Scientist: We start with a 75-residue minibinder against the ribonuclease P protein component from Caldanaerobius.

The target sequence is MLHTIRLKRSDDFKNVFENGRYLSNEYFVVYYFKNGLNYNRVGFSSSKRIGKKVRRNRAKRLLKEVYRINEENIKKGYDIVLIARDGIFEVDFYKLQETFILTLKRGNLIAD

The starting binder is EEEELEKAIKKAKEYINQYKNGEITKDELWDNLLDILMELIDWFDSKGFSEEEAGPFAPEFFAVIYKEFRIELNQ

Predicted complex (target, then binder):
Amino acid sequence: MLHTIRLKRSDDFKNVFENGRYLSNEYFVVYYFKNGLNYNRVGFSSSKRIGKKVRRNRAKRLLKEVYRINEENIKKGYDIVLIARDGIFEVDFYKLQETFILTLKRGNLIAD
Amino acid sequence: EEEELEKAIKKAKEYINQYKNGEITKDELWDNLLDILMELIDWFDSKGFSEEEAGPFAPEFFAVIYKEFRIELNQ
């Protein structure tokens, strides 16, 4: 079970994009912003370059899974938006997870 | 980079007009705005910009879009 609440409203995404920072790699982009709460809120999206809705939903599920598995290692109090890029299907899950952790470390989002 | 941001804003205005005309939903508008943002990020990556060099573009993009969008919603 996720310990994180899902960002579902477009207005919630606005604040992250207007005031947050982003990090990118070949597989996804992450936007993040300190939210002042004692928990995280997370949104998942995908690039249209990935293709049709079925493929975009598969890409989002990969990001959801990697987030879920690593959720306890992520610092609390952030709004986070993960956006899949078309390269996400060209890597196995272990590489995706490694890249996820390294990317979030660059943003100081990983708890010690 | 300013030229690419201007292209992105022009595309965004087209989707905003479609939303205002009832041609697309609010969720569809946000999906398309996100895709424009991802195209900008892809462009910056292709030119070798770092995340620090490219970071301000999203605030600028959404500031312009939100001013235009907000003005018409607050009638």
């Amino acid at each position: 079970m996720l310990h994180t609440i899902r960002l579902k409203r477009s207005d919630d995404f606005k604040n992250v994009f207007e005031n947050g920072r982003y990090l990118s790699n070949e597989y996804f982009v992450v936007y993040y912003f300190k939210n002042g709460l004692n928990y995280n809120r997370v949104g998942f999206s995908s690039s249209k370059r990935i293709g049709k809705k079925v493929r975009r939903n598969r890409a989002k599920r990969l990001l959801k899974e990697v987030y879920r598995i690593n959720e306890e290692n992520i610092k609390k109090g952030y709004d986070i938006v993960l956006i899949a890029r078309d390269g996400i299907f060209e890597v196995d899950f272990y590489k995706l997870q490694e890249t996820f952790i390294l990317t979030l470390k660059r943003g100081n989002l990983i708890a010690d | 980079e300013e030229e690419e941001l201007e292209k992105a804003i022009k595309k965004a205005k087209e989707y905003i007009n479609q939303y205002k005309n009832g041609e697309i939903t609010k969720d569809e508008l946000w999906d398309n705005l996100l895709d424009i943002l991802m195209e900008l990020i892809d462009w910056f990556d292709s030119k070798g910009f770092s995340e620090e060099e490219a970071g301000p573009f999203a605030p600028e993009f959404f500031a312009v879009i939100y001013k235009e969008f907000r003005i018409e919603l607050n009638q």

How does it sit?

Colleague: Its second and third helices form the interface. Binder Leu34, Leu37, Met38 and Ile41 cover a patch including target Phe17, Tyr22, Val29, Tyr31 and Ile83, while acidic side chains pair with target Arg49, Arg85 and Arg106. All structures and effects on binding here come from computation, not experiment.

Scientist: In the binder, Trp30 rests on target Ser10, and Ile41 on target Tyr22, Val29 and Tyr31. Does the W30H, I41L variant outperform the start?

Colleague: No, it is predicted to underperform. It has no reliable pose, so contacts cannot say why.

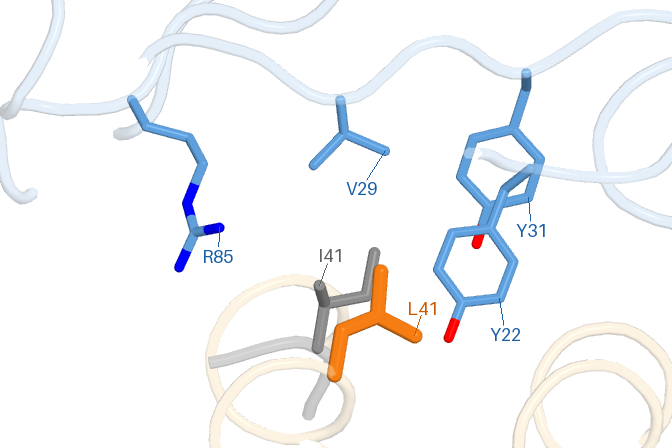
I41L beside target Tyr22, Val29, Tyr31 and Arg85, with the old side chain gray, the new orange and target residues blue. Each close-up shows one of several predicted models, with close polar atoms joined by dashes; the text counts only contacts that most of the models share.

Scientist: Binder Asp42 forms salt bridges with target Arg49 and Arg85; binder Phe57 has no stable contact. Is D42N with F57Y an upgrade?

Colleague: No, a predicted sideways move. Asn42 hydrogen-bonds to target Arg85, which may offset losing the charge.

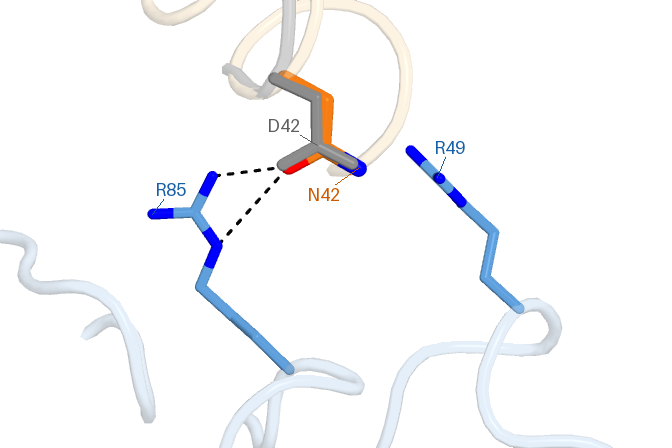
D42N beside target Arg49 and Arg85.

Scientist: Binder Asn74 makes no lasting contact. Would switching to N74S improve our design?

Colleague: No, the modelled change is lateral, probably because serine doesn't engage the target either.

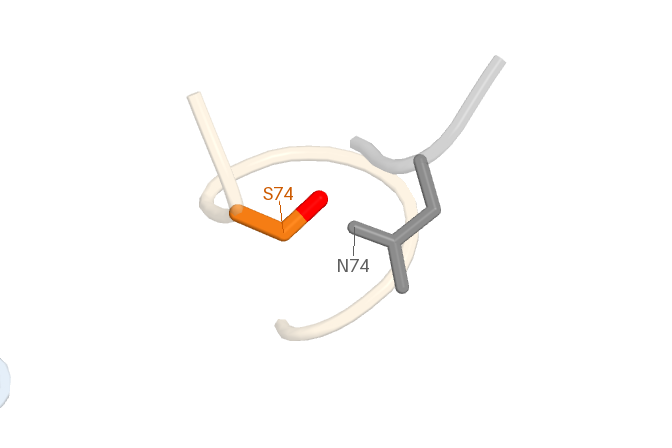
N74S, with the old binder overlaid on the new pose and no target residue near enough to draw.

Scientist: Rank W30H alone, replacing the tryptophan on target Ser10, against the start.

Colleague: They look equivalent in predicted binding. His30 lies against target Arg9 and Phe13. That suggests the earlier loss comes from I41L or the pairing.

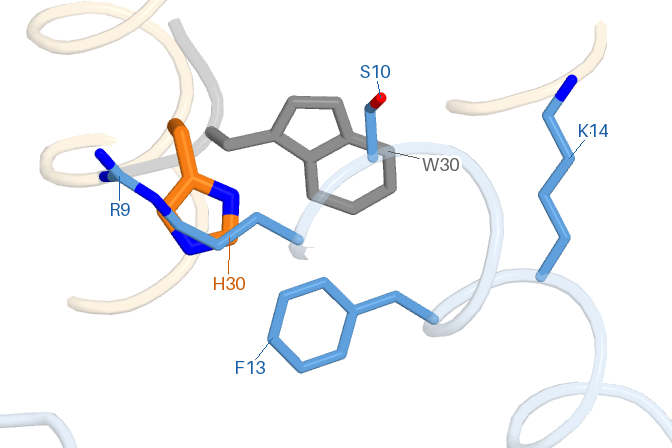
W30H beside target Arg9, Ser10, Phe13 and Lys14.

Scientist: Binder Leu34 touches target Phe17, and binder Asp42 holds its arginine partners. Does L34H with D42W cost us anything?

Colleague: Yes, predicted binding drops, and the placement is uncertain. A polar ring on a greasy patch or bulk replacing the acid could be responsible.

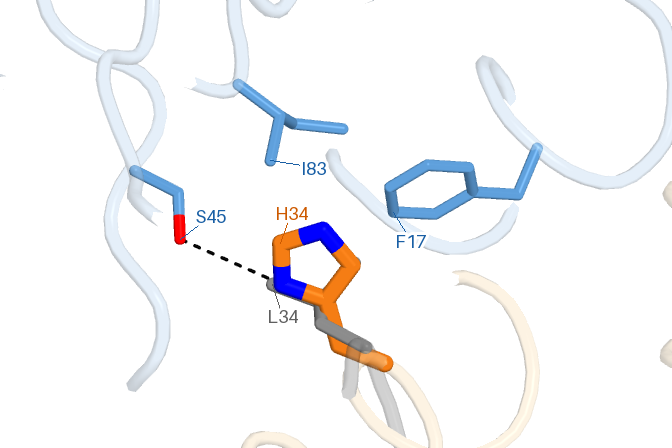
L34H beside target Phe17, Ser45 and Ile83.

Scientist: In the binder, Asp35 hydrogen-bonds to target Lys48's backbone, Ala63 grazes target Glu18, and Tyr66 leans on target Lys14. What do D35R, A63P and Y66K do to affinity?

Colleague: Predicted affinity falls, with no dependable pose. The target's lysines may repel the new positive charges, and proline may disturb the helix.

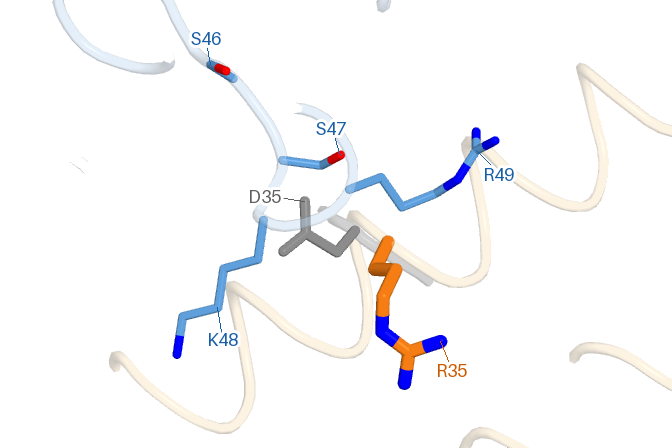
D35R beside target Ser46, Ser47, Lys48 and Arg49.

Scientist: L34F, D35H and D42S replace the partners of target Phe17, Lys48, Arg49 and Arg85. Does this variant outperform the start?

Colleague: No, it underperforms in the prediction and finds no convincing placement. Removing acids from beside a basic surface is one plausible cause, crowding by phenylalanine another.

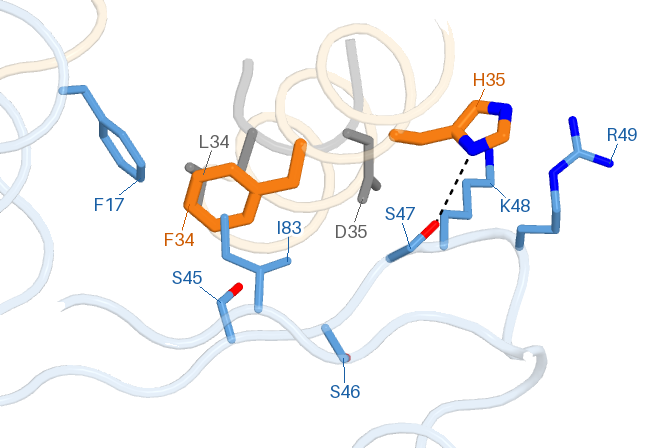
L34F and D35H beside target Phe17, Ser47, Lys48 and Ile83.

Scientist: In the binder, Asp35 meets target Lys48, Leu37 covers target Phe17 and Tyr31, and Glu51 contacts target Tyr22 through Ser24 and Arg106. Is D35E, L37V, E51Q an upgrade?

Colleague: No, a computed sideways move, so we keep the start. Glu35 adds a hydrogen bond to target Ser47, Val37 only skims target Tyr31, and Gln51 loses the bridge to target Arg106. Gains and losses may cancel.

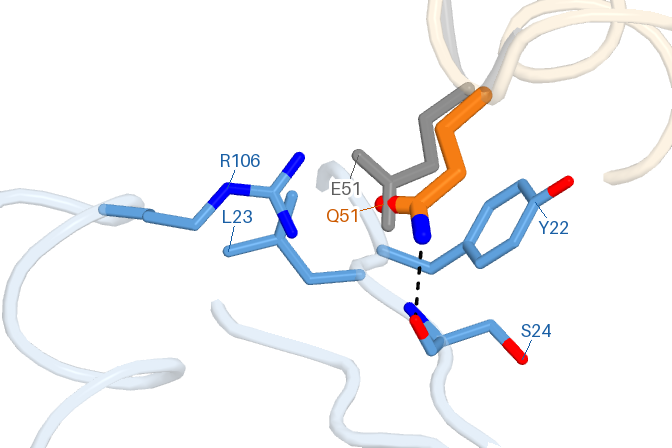
E51Q beside target Tyr22, Leu23, Ser24 and Arg106.

Scientist: Binder Gly55 and Ala63 brush target Tyr22 and Glu18 respectively; binder Phe69 has no regular partner. Would adopting G55Q, A63K and F69K improve things?

Colleague: Yes, a predicted improvement, and all three carry forward. Gln55 lies along target Arg21 and Tyr22, hydrogen-bonding to the latter's backbone, while binder Asp31 and Glu52 gain bridges to target Arg9 and Arg21. Neither lysine makes a stable contact, but no change is tested alone.

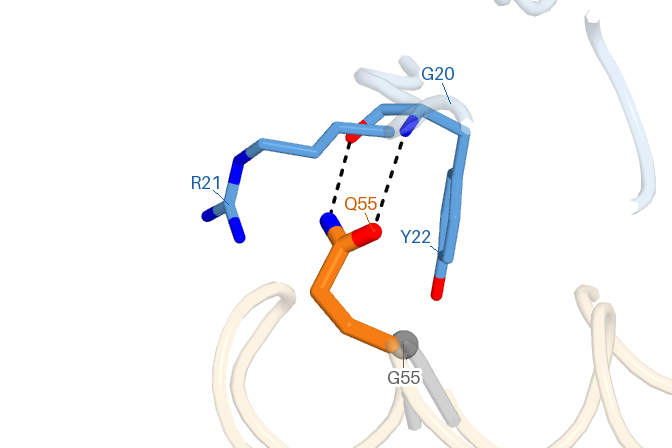
G55Q beside target Gly20, Arg21 and Tyr22.

Scientist: Binder Asp35 still holds target Lys48, and binder Met38 touches target Val29, Ile83 and Arg85. Rank D35E with M38L against the best design so far.

Colleague: The variant is predicted to be stronger, and both changes stay. Glu35 keeps target Lys48 and hydrogen-bonds to target Ser47, perhaps through its extra reach. Leu38 trades target Arg85 for Ser47, and binder Asp31 and Asp45 lose bridges to target Arg9 and Arg85. The credit cannot be divided.

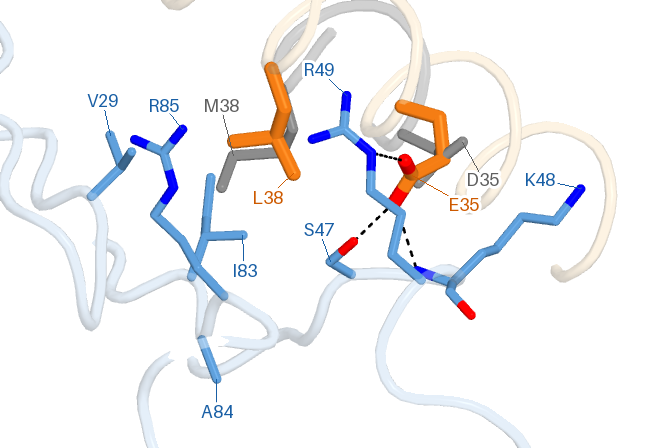
M38L and D35E beside target Val29, Ser47, Lys48, Ile83 and Arg85.

Scientist: Binder Pro59 only grazes target Phe17, Glu18 and Gly20. Does P59M cost us anything?

Colleague: No, it brings a large predicted gain and is kept. Met59 rests on target Asn19, and binder Glu39 gains a bridge to target Arg49. Replacing proline may steady the helix while giving the side chain more reach.

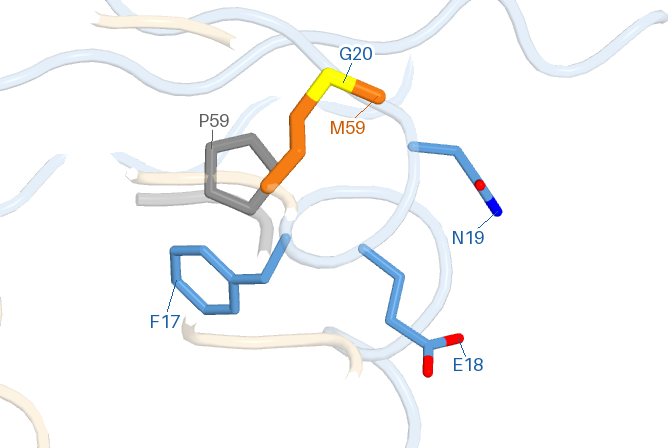
P59M beside target Phe17, Glu18, Asn19 and Gly20.

Scientist: Binder Leu37 now sits on target Tyr31. How does affinity respond to L37M?

Colleague: Predicted affinity holds steady, so leucine stays. Methionine touches the same ring and seems to do the same hydrophobic job.

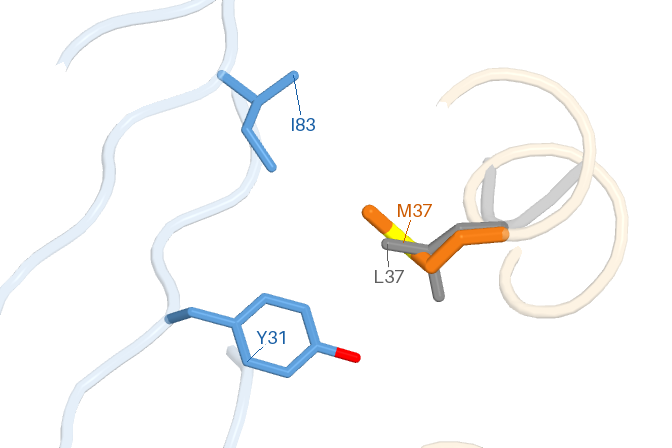
L37M beside target Tyr31 and Ile83.

Scientist: In the binder, Lys26 lacks a firm contact, Leu34 skims target Ser45, Ser46 and Ile83, and Tyr66 lies on target Lys14 and Glu18. Does K26R, L34S, Y66Q outperform the best design so far?

Colleague: No, it is expected to underperform. The binder shifts: Ser34 meets target Ser45 and Ile83, Gln66 moves to target Phe33, and Arg26 stays unengaged. Losing binder Trp30's contact with target Phe17 and binder Asp31's bridge to target Arg56 may outweigh the new contacts.

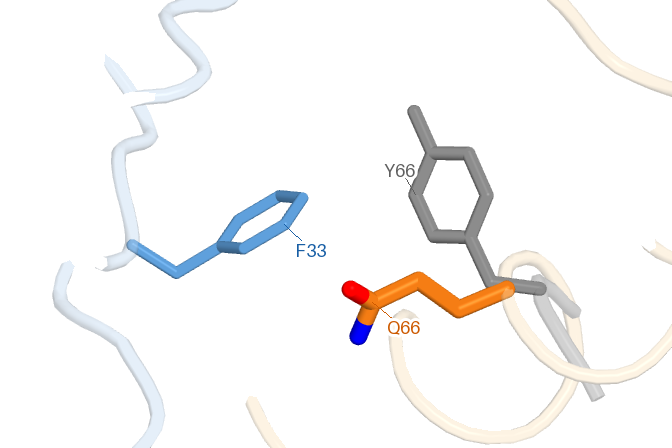
Y66Q beside target Phe33, with the old binder overlaid on the new pose.

Scientist: Binder Leu34 has those light contacts, binder Gln55 holds target Arg21 and Tyr22, and binder Ala58 touches that tyrosine too. Is L34I, Q55A, A58M an upgrade?

Colleague: Yes, a predicted upgrade, and all three are kept. Ile34 settles against target Ile83 and Met58 against target Tyr22, which Ala55 hardly reaches. Better hydrophobic fit may outweigh the lost glutamine hydrogen bond.

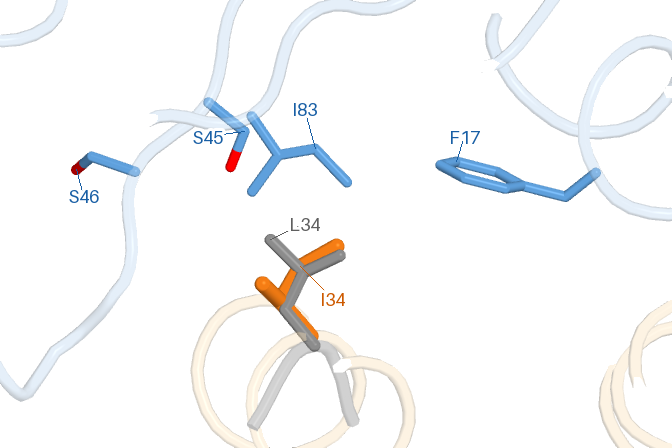
L34I beside target Phe17, Ser45, Ser46 and Ile83.

Scientist: Binder Met59 now rests on target Glu18. Would swapping in M59K improve binding?

Colleague: No, the predicted change is lateral, and methionine stays. Lys59 reaches target Asn19, suggesting that length or the absence of proline matters more than methionine itself.

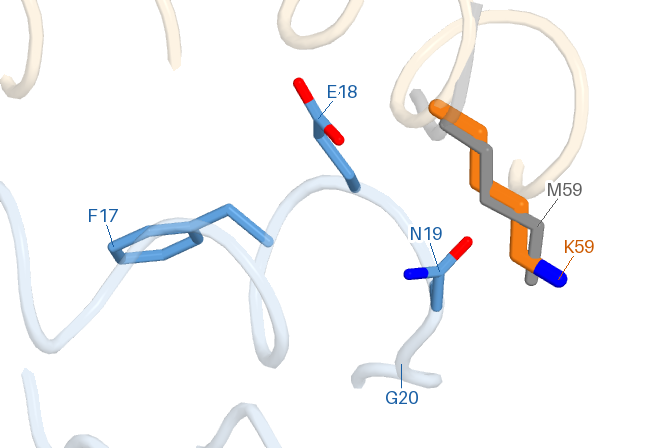
M59K beside target Phe17, Glu18, Asn19 and Gly20.

Scientist: In the binder, Lys26 brushes target Ser10 and Asp11, Glu35 grips target Ser47 and Lys48, and Phe62 covers target Phe17 and Glu18. Rank K26E, E35S, F62L against the best design so far.

Colleague: The best design so far is predicted to bind far more strongly. Ser35 keeps only the bond to target Lys48's backbone, Leu62 touches target Phe17 and Tyr31, and Glu26 grazes target Ser10. Losing glutamate's reach and the aromatic ring could both contribute.

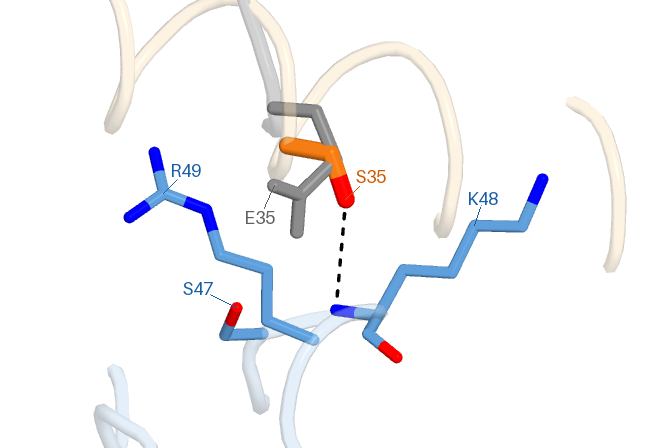
E35S beside target Ser47, Lys48 and Arg49.

Scientist: Binder Asp31 touches target Lys48 and bridges to target Arg56. Binder Ala54 rests on target Tyr22, which binder Ala55 skims. Does D31R, A54E, A55G cost us anything?

Colleague: Yes, a great deal of predicted binding, and no trustworthy pose emerges. Arginine may repel the basic patch, glutamate may crowd the tyrosine, and glycine may loosen the helix.

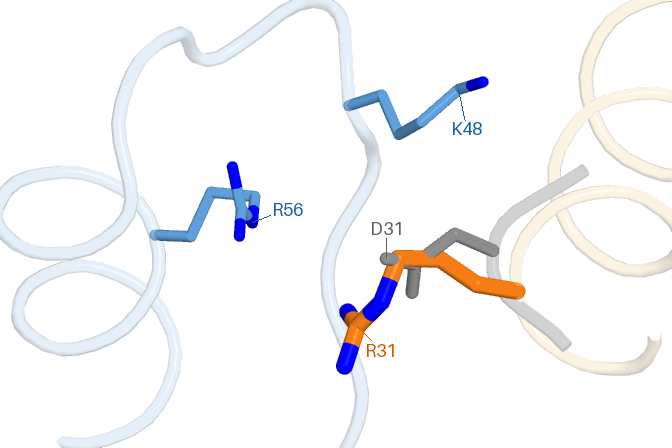
D31R beside target Lys48 and Arg56.

Scientist: Which design is best overall?

Colleague: The one carrying L34I, D35E, M38L, G55A, A58M, P59M, A63K and F69K. It is predicted to bind far better than the start, with a confidently modelled interface.

Its sequence is EEEELEKAIKKAKEYINQYKNGEITKDELWDNLIEILLELIDWFDSKGFSEEEAAPFMMEFFKVIYKEKRIELNQ

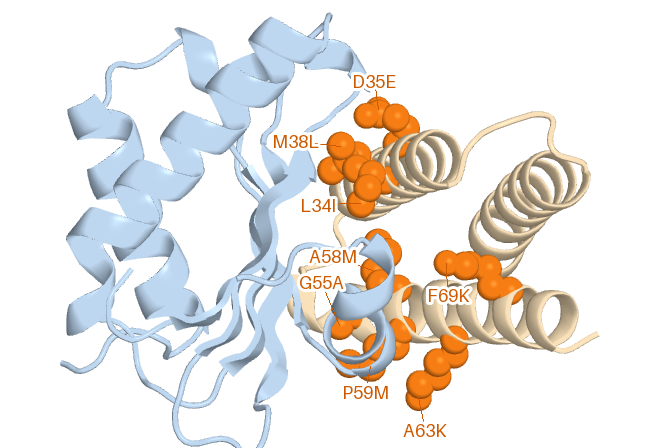
The final complex, with the target pale blue, the binder pale orange and side chains that differ from the start as orange spheres.

Scientist: So what does this target want from a binder?

Colleague: The predictions favor a hydrophobic center: aliphatic side chains at binder positions 34, 37, 38 and 41 against target Ile83, Tyr31, Val29 and Tyr22, with binder Ala54 and Met58 also on that last ring. Binder Trp30 and Phe62 cover target Phe17, and binder Tyr66 lies on target Lys14 and Glu18. Binder position 59 favors a long side chain over proline, the clearest single effect.

Around that center they favor acids: binder Asp31 for target Arg56, Glu35 for target Ser47 and Lys48, Asp42 for target Arg49 and Arg85, and Glu51 for target Arg106, though amides seem tolerated at 42 and 51. They argue against arginine at binder positions 31 or 35, serine at 35, polar or aromatic residues at 34, leucine at 41, and tryptophan or serine at 42. Each of those warnings rests on variants with more than one change.